Scientist: Which surface of the target, a Paenibacillus FeS cluster biogenesis domain-containing protein, does this antibody Fv cover?

The target reads: MYIHLTDAAAERLSSYDLAEGERFRLVYDAEGCGCAVSGVAALWLTNAPESDEREAQTNVGNVSIAYLQRHEVFFEDRLRLDYNPERRAFRLSSNGQIYGNGIDVIDRRAALRTPADAPR

The starting design reads: VH: EVQLVQSGAEVKKPGASVKVSCKASGYTFLAYQIHWVRQAPGQGLEWIGGINLGFDKPIYRRKFQGRVTMTADTSTSTVYMELSSLRSEDTAVYYCARRHKDSFDYWGQGTLVTVSS VL: DVQVTQSPSSLSASVGDRVTITCRSSQSTDNEWGKNSISWYLHKPGKAPQLLIYEISKRASGVPDRFSGSGSGTDFTLTISSLQPEDFATYYCMQVVDLVLTFGQGTKVEIK

The predicted pose of the binder on its target:
Amino acid sequence: MYIHLTDAAAERLSSYDLAEGERFRLVYDAEGCGCAVSGVAALWLTNAPESDEREAQTNVGNVSIAYLQRHEVFFEDRLRLDYNPERRAFRLSSNGQIYGNGIDVIDRRAALRTPADAPR
Amino acid sequence: EVQLVQSGAEVKKPGASVKVSCKASGYTFLAYQIHWVRQAPGQGLEWIGGINLGFDKPIYRRKFQGRVTMTADTSTSTVYMELSSLRSEDTAVYYCARRHKDSFDYWGQGTLVTVSS
Amino acid sequence: DVQVTQSPSSLSASVGDRVTITCRSSQSTDNEWGKNSISWYLHKPGKAPQLLIYEISKRASGVPDRFSGSGSGTDFTLTISSLQPEDFATYYCMQVVDLVLTFGQGTKVEIK
């Protein structure tokens, strides 16, 4: 999977201060859309590894986007990720279709639980 | 084996609508797009639009925007194309085709739609 | 809208001839995410179209190696290296660019 980031998209993703193990993940989300038979493209900020996670190739060296091998079938080989600063939303497309116009980064990071953070 | 099987020929009057079905088999239905292409008598192939089934997102050629609707029934692995406000120039053979790698690798047998007074 | 023009509109050739069909687009798809999305189809009356070439030069499964595609920018070519009797058909190129899929007008190949 190759994802071309526009300058605006790369700048927006670079603005996140990612800790070690944190990454962006392109997902096909069938559960979050409320659809029984179809899903949506989503961009997750995650720290939870998955066994079938793969790295997408991109045009920028300082931004990494992962994806799940089981989701790859839903996307084309070559994608474009753009960002609209006024709407504060990403657009994911290919040469022949638009996957989504109002894509936000959805924070899916599990909080690191310490004894001080644990509810008691 | 991949197969796309379309509904039978239709005869319509101007101003009516037609709905053509395309039943897919032999592959993962949601993983591919289905597109519609027509050929009017004596003319070339013309793309109408398609639907990404995994995302339930249609895209239509601007010429057909407002007159065409593409839907799917995943329980029967069937895609539908409905064309409204029919004109005589809509007389054509209508094909469904599976899109893969920006090309159409499998095609239905075609459905003749005749629009006449 | 993108215009896609094939040349010639028709041709006659003998079995064994080398046949060349060109496809010219008003808009290049050489862009930041990939090379041009050009495909070629064979269409006979009463039959569904058949994919021959995708991604400019890749043969579809089961397509004989006498069919080849080439080109870049706005100019693309389908070549049949040794025309066979079963190659009587109308040939179409198709371009995908900026969400639009556009067929050329077709080239009818007739055997003398």

Colleague: It covers several strands, their adjoining loops and a helical patch. Every structure and binding effect here is computed, not measured. Numbering runs sequentially along each chain, not by an antibody scheme.

The heavy chain meets a hydrophobic area around target Tyr28, Val73, Phe74 and Tyr99, as well as acidic Glu76. The light chain reaches target Tyr2, His4 and Arg80, and the two chains share the target's Asn95 to Ile98 stretch.

Scientist: What happens in the first round, with light-chain p.Gly34Arg + p.Val96Tyr?

Colleague: Predicted binding is reduced, so the starting design stays. Light-chain Gly34 only grazes target Arg78, while Val96 rests against target Asn95 and hydrogen-bonds to it through the backbone. Either larger residue might crowd the interface, but the variant cannot be placed reliably.

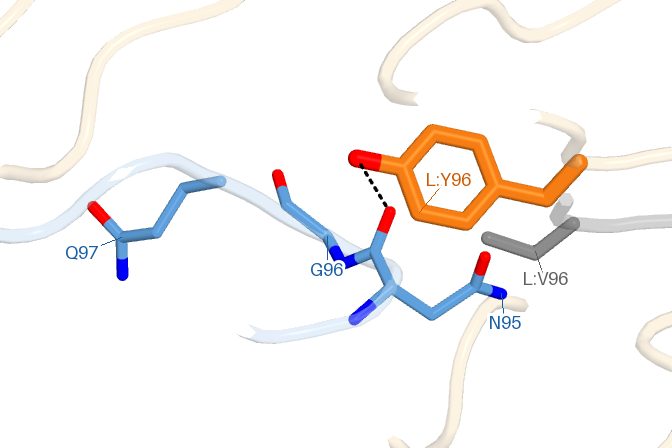
Light-chain p.Val96Tyr with target Asn95, Gly96 and Gln97, showing the old side chain in gray, the new in orange and target residues in blue. The close-ups each come from a single predicted structure, whose polar contacts are dashed; the discussion ignores those that don't recur across predictions.

Scientist: And light-chain p.Glu32Leu, in CDR-L1?

Colleague: Predicted affinity falls sharply. The glutamate lies against target His4, and its backbone bonds to target Tyr2. Leucine's placement is uncertain, though a purely hydrophobic side chain plausibly suits that histidine less well.

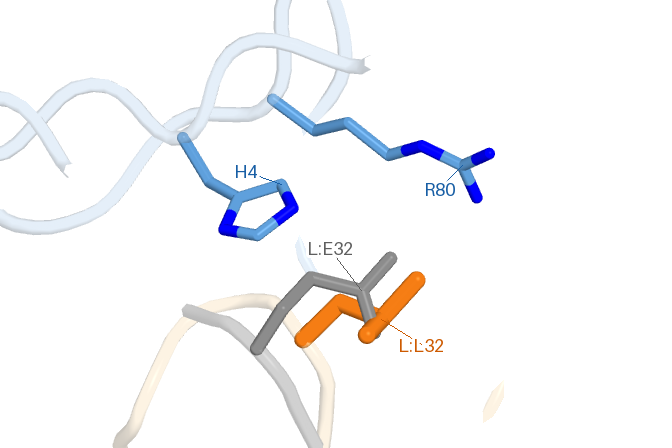
Light-chain p.Glu32Leu with target His4 and Arg80.

Scientist: What about heavy-chain p.Lys57Val, in CDR-H2?

Colleague: It is predicted to bind more tightly and becomes the best design so far. Lysine leans on target Tyr99, whereas valine meets target Ile98, probably a good match for a compact hydrophobic group. Heavy-chain Gln33 and His35 also gain contact with target Gln97. Heavy-chain Asn52 moves its hydrogen bond from that glutamine to the Ile98 backbone, and heavy-chain Arg99 loses its bond to target Gly96.

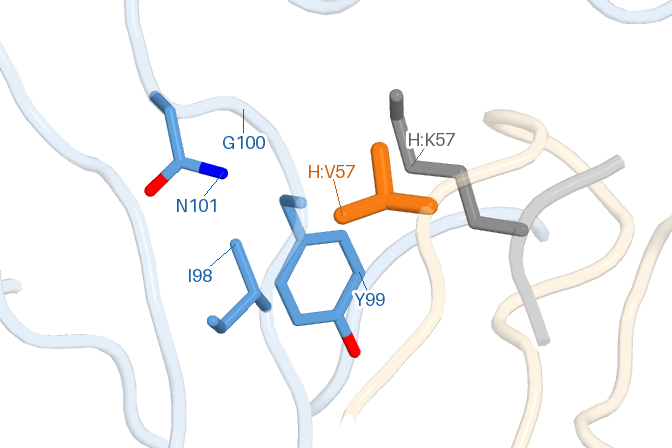
Heavy-chain p.Lys57Val with target Ile98, Tyr99, Gly100 and Asn101.

Scientist: On that background, how does light-chain p.Leu99Ile fare?

Colleague: It brings a large predicted loss. This CDR-L3 leucine lies along target Gly96, Gln97 and Ile98, and pairs backbone to backbone with target Asn95. The variant has no dependable structure, but isoleucine branches closer to the backbone and may disturb that fit.

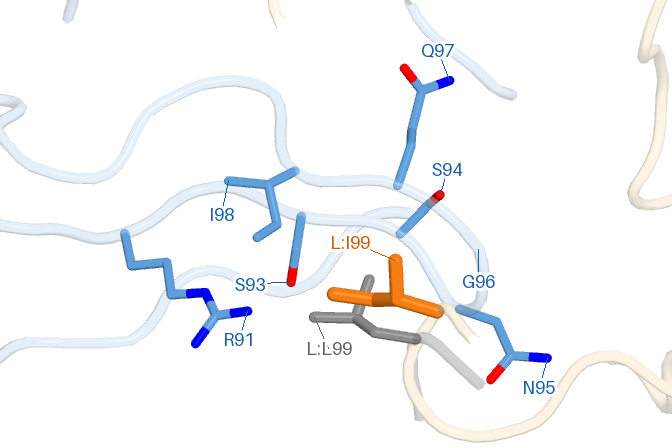
Light-chain p.Leu99Ile with target Asn95, Gly96, Gln97 and Ile98.

Scientist: What comes of heavy-chain p.Asp56Pro + light-chain p.Glu32Asp?

Colleague: Computed binding goes down steeply. Heavy-chain Asp56 hardly reaches target Ser38, and light-chain Glu32 touches target His4. Proline could strain CDR-H2, or the shorter aspartate could fall short of the histidine. The new contacts are unresolved, and neither mutation can be singled out.

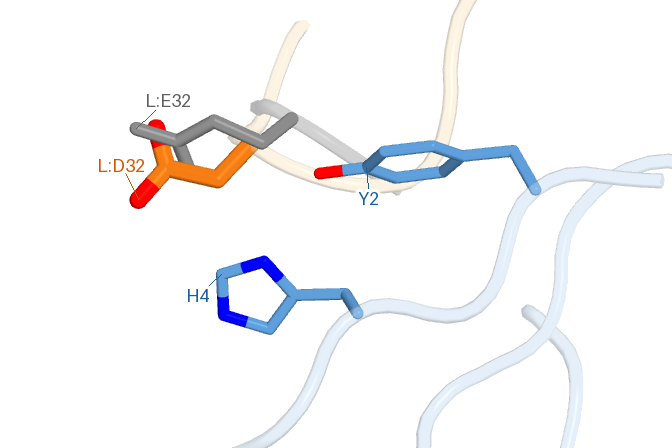
Light-chain p.Glu32Asp with target Tyr2 and His4.

Scientist: How about heavy-chain p.Val57Glu?

Colleague: It is predicted to bind more weakly, so valine stays. The contact with target Ile98 gives way to a faint one with target Asn101, and the antibody shifts. CDR-H1 gains contacts with target Tyr28, Ala30 and Phe74, but heavy-chain Gln33, His35 and Asn52 lose interactions with target Gln97. With valine ahead of both lysine and glutamate, the position seems to prefer a small nonpolar residue.

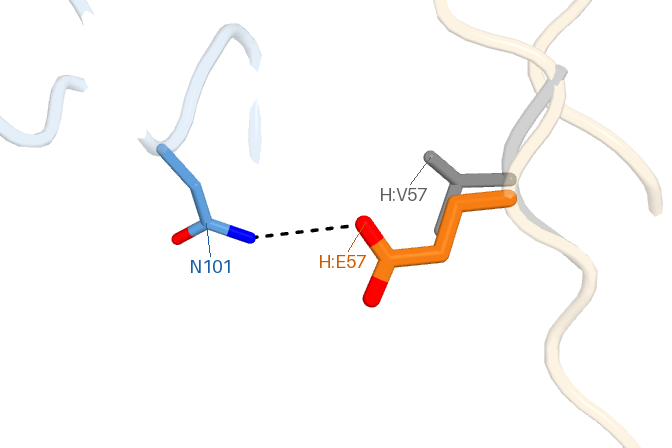
Heavy-chain p.Val57Glu with target Asn101, the old binder laid onto the new pose.

Scientist: What does heavy-chain p.Asp102Arg + light-chain p.Leu99Gly do?

Colleague: Predicted binding is greatly reduced. Heavy-chain Asp102 sits near target Glu76, so arginine could in principle relieve a repulsion. However, glycine removes the light-chain side chain covering target Gly96 to Ile98. That may be the greater cost, though there is no trustworthy model of the complex.

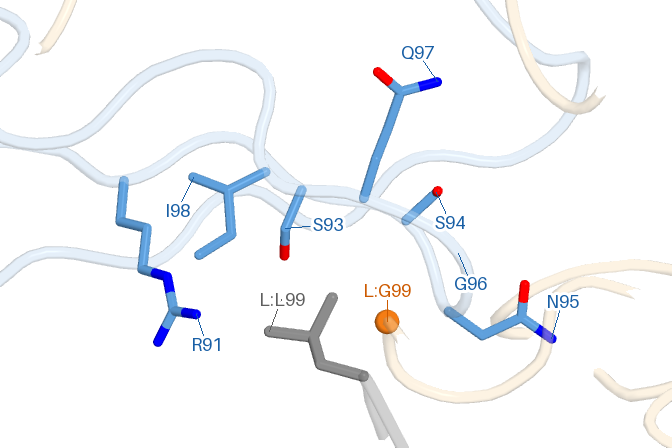
Light-chain p.Leu99Gly with target Asn95, Gly96, Gln97 and Ile98.

Scientist: And a round with heavy-chain p.Gly54Glu + heavy-chain p.Ile59Met + light-chain p.Val96Asn?

Colleague: The predicted loss is large. The backbone of heavy-chain Gly54 hydrogen-bonds to target Tyr28 and Gly39, a close approach that may leave no room for glutamate. Heavy-chain Ile59 contacts target Gln97 and Ile98, and light-chain Val96 contacts target Asn95. With the new arrangement uncertain, any of the mutations could contribute.

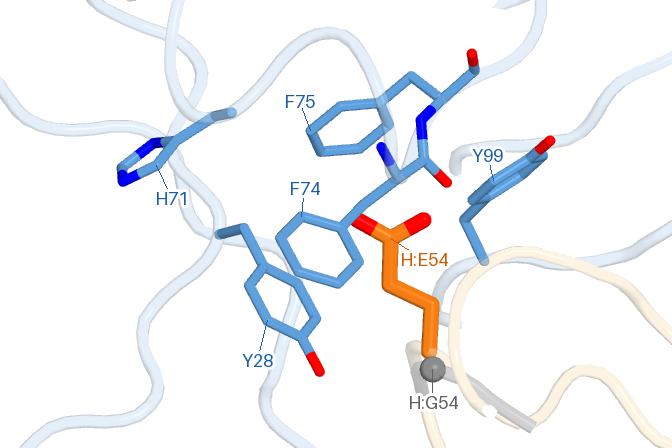
Heavy-chain p.Gly54Glu with target Tyr28, Phe74, Phe75 and Tyr99, the variant laid onto the earlier design's pose.

Scientist: What follows from heavy-chain p.Leu53Thr + p.Arg99Glu?

Colleague: Predicted affinity falls a long way. Heavy-chain Leu53 bonds to target Ser38 through its backbone, while Arg99, in CDR-H3, forms a salt bridge with target Glu76. Reversing that charge would probably turn attraction into repulsion, although the variant's binding geometry is unclear and threonine may also matter.

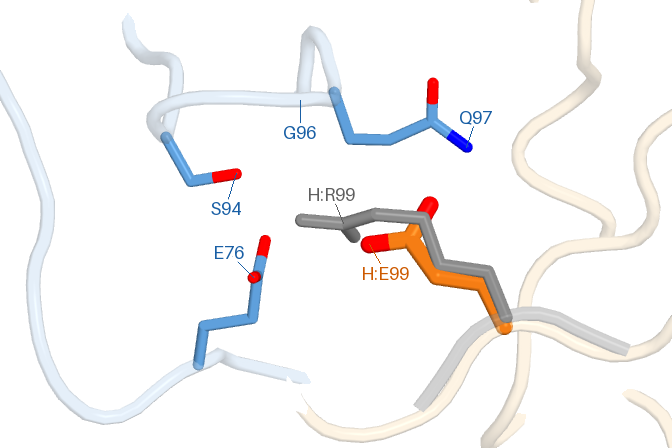
Heavy-chain p.Arg99Glu with target Glu76, Ser94, Gly96 and Gln97, the variant laid onto the earlier design's pose.

Scientist: How does heavy-chain p.Gln33Asp + p.Leu53Pro compare?

Colleague: Computed binding goes up, and both mutations carry forward. Asp33, in CDR-H1, keeps the contact with target Gln97 and adds a hydrogen bond. Pro53 retains the backbone bond to target Ser38 and may stiffen CDR-H2. Heavy-chain Asn52 switches its bond from target Ile98 back to Gln97 as heavy-chain His35 lets go, and heavy-chain Arg99 gains a bond to target Ser94. The credit belongs to the pair.

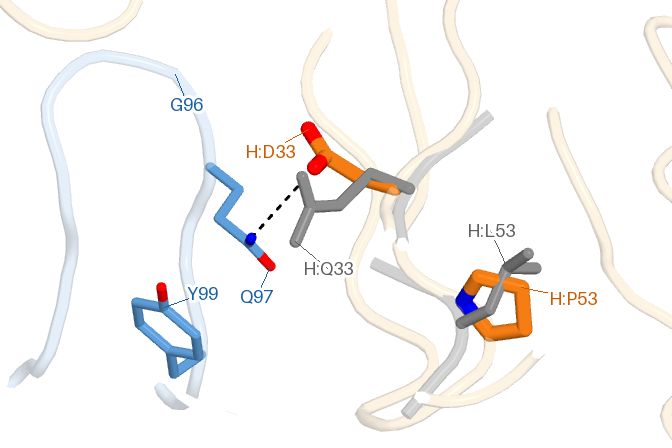
Heavy-chain p.Gln33Asp + p.Leu53Pro with target Gly96, Gln97 and Tyr99.

Scientist: What about heavy-chain p.Arg99Tyr alone?

Colleague: It is predicted to bind far more weakly. Tyrosine still touches target Gly96, but the salt bridge to target Glu76 and the hydrogen bond to target Ser94 disappear. This suggests that aromatic bulk cannot stand in for a positive charge here.

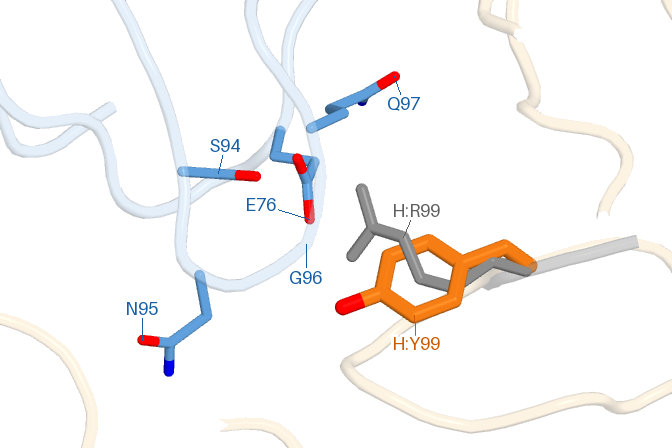
Heavy-chain p.Arg99Tyr with target Glu76, Ser94 and Gly96.

Scientist: And heavy-chain p.Phe55His + light-chain p.Glu32Ala + light-chain p.Ser37Ile?

Colleague: Computed binding drops sharply. Heavy-chain Phe55 nestles among target Tyr28, Val40, Ala41, Phe74, Phe75 and Tyr99, a hydrophobic pocket likely to suit polar histidine poorly. Light-chain Glu32 contacts target His4 and Arg78, and light-chain Ser37 brushes target Asn95. The replacements cannot be positioned with confidence, so the blame may be shared.

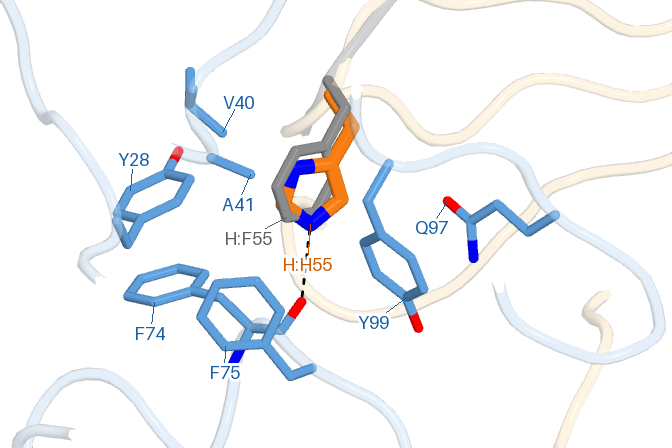
Heavy-chain p.Phe55His with target Tyr28, Val40, Ala41, Phe74, Phe75 and Tyr99.

Scientist: What happens with heavy-chain p.Ala31Leu + light-chain p.Val97Tyr + light-chain p.Leu101Tyr?

Colleague: Predicted binding is improved, making this the best design so far. Heavy-chain Leu31 spans target Val73 and Phe74, where alanine reaches only Val73. Light-chain Tyr101 turns a marginal touch on target Gly96 into close contact and a hydrogen bond to its backbone. Light-chain residue 97 stays at the fringe of target Asn95.

Elsewhere, light-chain Trp33 meets target Leu79 and light-chain Ser37 bonds to target Asn95, while heavy-chain Asp33 and Arg99 lose their bonds to target Gln97 and Ser94, respectively. Fuller packing may explain the result, but no mutation is isolated.

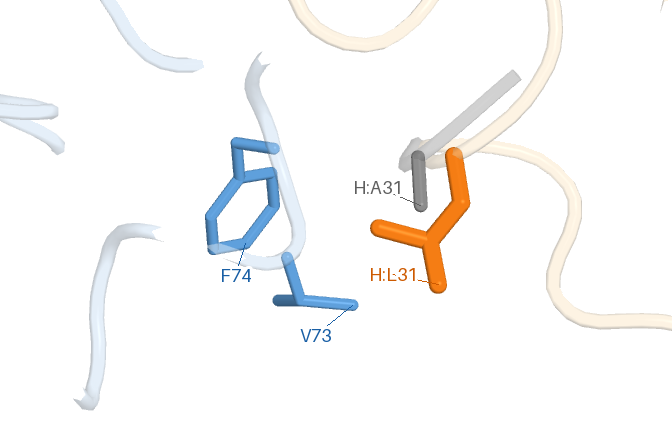
Heavy-chain p.Ala31Leu with target Val73 and Phe74.

Scientist: How does heavy-chain p.Gly54Ile + light-chain p.Val96Ser fare?

Colleague: There is a large predicted loss. Isoleucine presses against target Tyr28 and Phe74, but gives up glycine's backbone bonds to target Tyr28 and Gly39. Heavy-chain framework residue Thr74 also leaves target Val37. Serine keeps the backbone bond to target Asn95 and trades packing for another hydrogen bond. The new contacts apparently cannot make up for the close fit they replace.

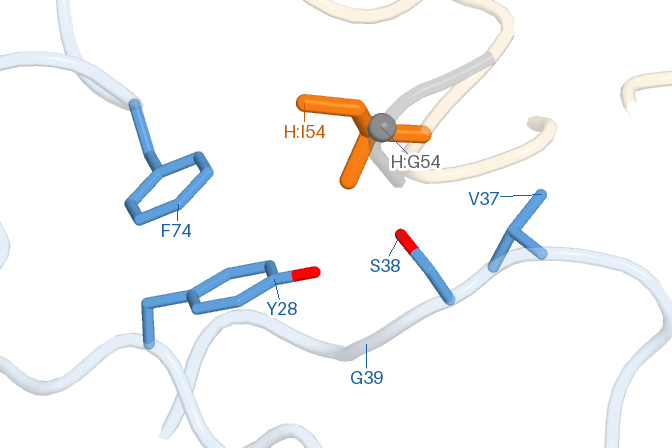
Heavy-chain p.Gly54Ile with target Tyr28, Val37, Gly39 and Phe74.

Scientist: And heavy-chain p.Asp33His?

Colleague: Predicted affinity falls, so aspartate remains. By now it only skims target Gly96 and Gln97, whereas histidine bonds to Gln97 and lies against it and target Tyr99. Heavy-chain Asn52 loses its own bond to Gln97, heavy-chain Thr74 exchanges target Val37 for a bond to Ala36, and light-chain Asp98 gains a backbone bond to target Asn95. These mixed changes do not clearly explain the result.

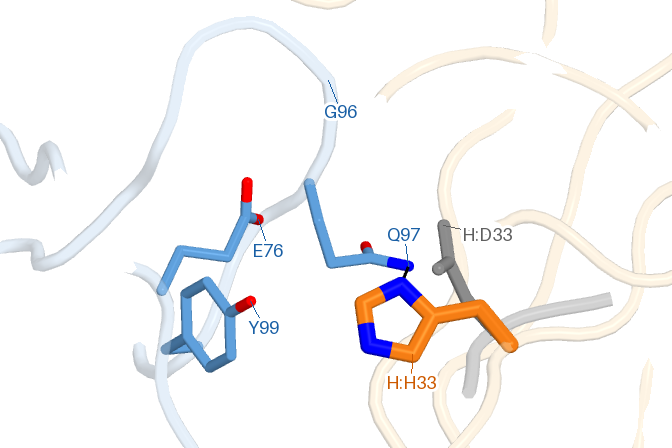
Heavy-chain p.Asp33His with target Glu76, Gly96, Gln97 and Tyr99.

Scientist: What does heavy-chain p.Leu31Asn + p.Asn52Asp give?

Colleague: Predicted binding is much reduced. The first mutation puts a polar group where leucine covers target Val73 and Phe74. The second replaces the amide contacting target Gln97 with a carboxylate, which cannot donate a hydrogen bond. Either could hurt, but the resulting contacts are unknown.

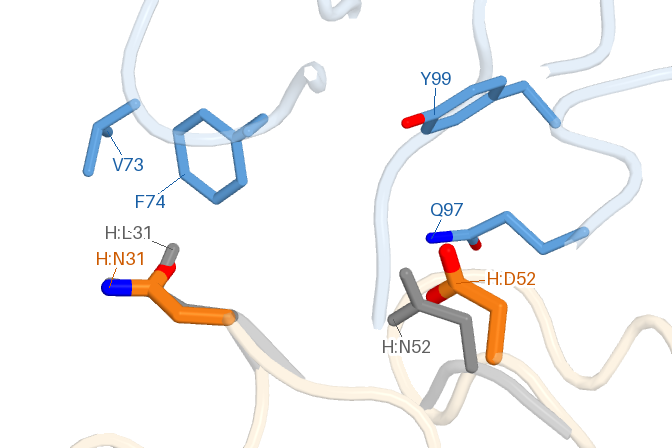
Heavy-chain p.Leu31Asn + p.Asn52Asp with target Val73, Phe74, Gln97 and Tyr99, the variant laid onto the earlier design's pose.

Scientist: Which design comes out best overall?

Colleague: The one carrying heavy-chain p.Ala31Leu + p.Gln33Asp + p.Leu53Pro + p.Lys57Val and light-chain p.Val97Tyr + p.Leu101Tyr. It is predicted to bind far more tightly than the start, and its interface is modelled with confidence.

Its sequence is: VH: EVQLVQSGAEVKKPGASVKVSCKASGYTFLLYDIHWVRQAPGQGLEWIGGINPGFDVPIYRRKFQGRVTMTADTSTSTVYMELSSLRSEDTAVYYCARRHKDSFDYWGQGTLVTVSS VL: DVQVTQSPSSLSASVGDRVTITCRSSQSTDNEWGKNSISWYLHKPGKAPQLLIYEISKRASGVPDRFSGSGSGTDFTLTISSLQPEDFATYYCMQVYDLVYTFGQGTKVEIK

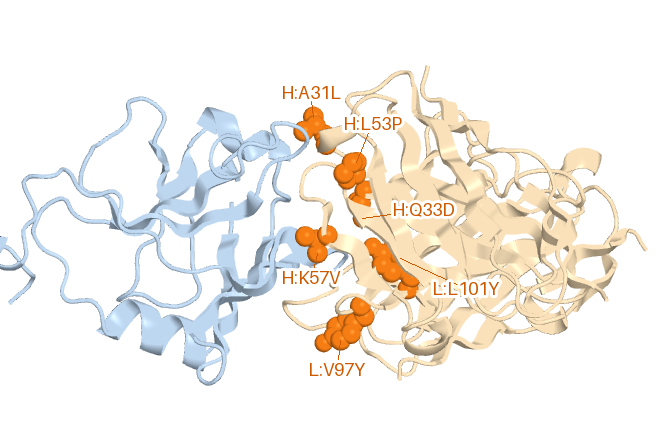
The whole final complex, with the target pale blue, the binder pale orange and side chains that differ from the start as orange spheres.

Scientist: So what does this target want from a binder?

Colleague: On the heavy chain, the predictions favor hydrophobic side chains facing hydrophobic surface: Phe55 in the aromatic pocket, Leu31 over target Val73 and Phe74, and Val57 and Ile59 against target Ile98. They also favor Gly54 for a close backbone approach, neutral Asn52 beside target Gln97, and positive Arg99 opposite target Glu76.

On the light chain, they favor Glu32 beside target His4, with Val96, Leu99 and Tyr101 gripping the target's Asn95 to Ile98 stretch through packing and hydrogen bonds.

Single mutations give the clearest evidence on what to avoid: a charged residue at heavy-chain 57, histidine at heavy-chain 33, and replacing heavy-chain Arg99, light-chain Glu32 or light-chain Leu99, the last even with isoleucine. Bulk at heavy-chain 54 and polar residues at heavy-chain 31 or 55 also look unfavorable, though those predictions come from combined mutations and are less certain.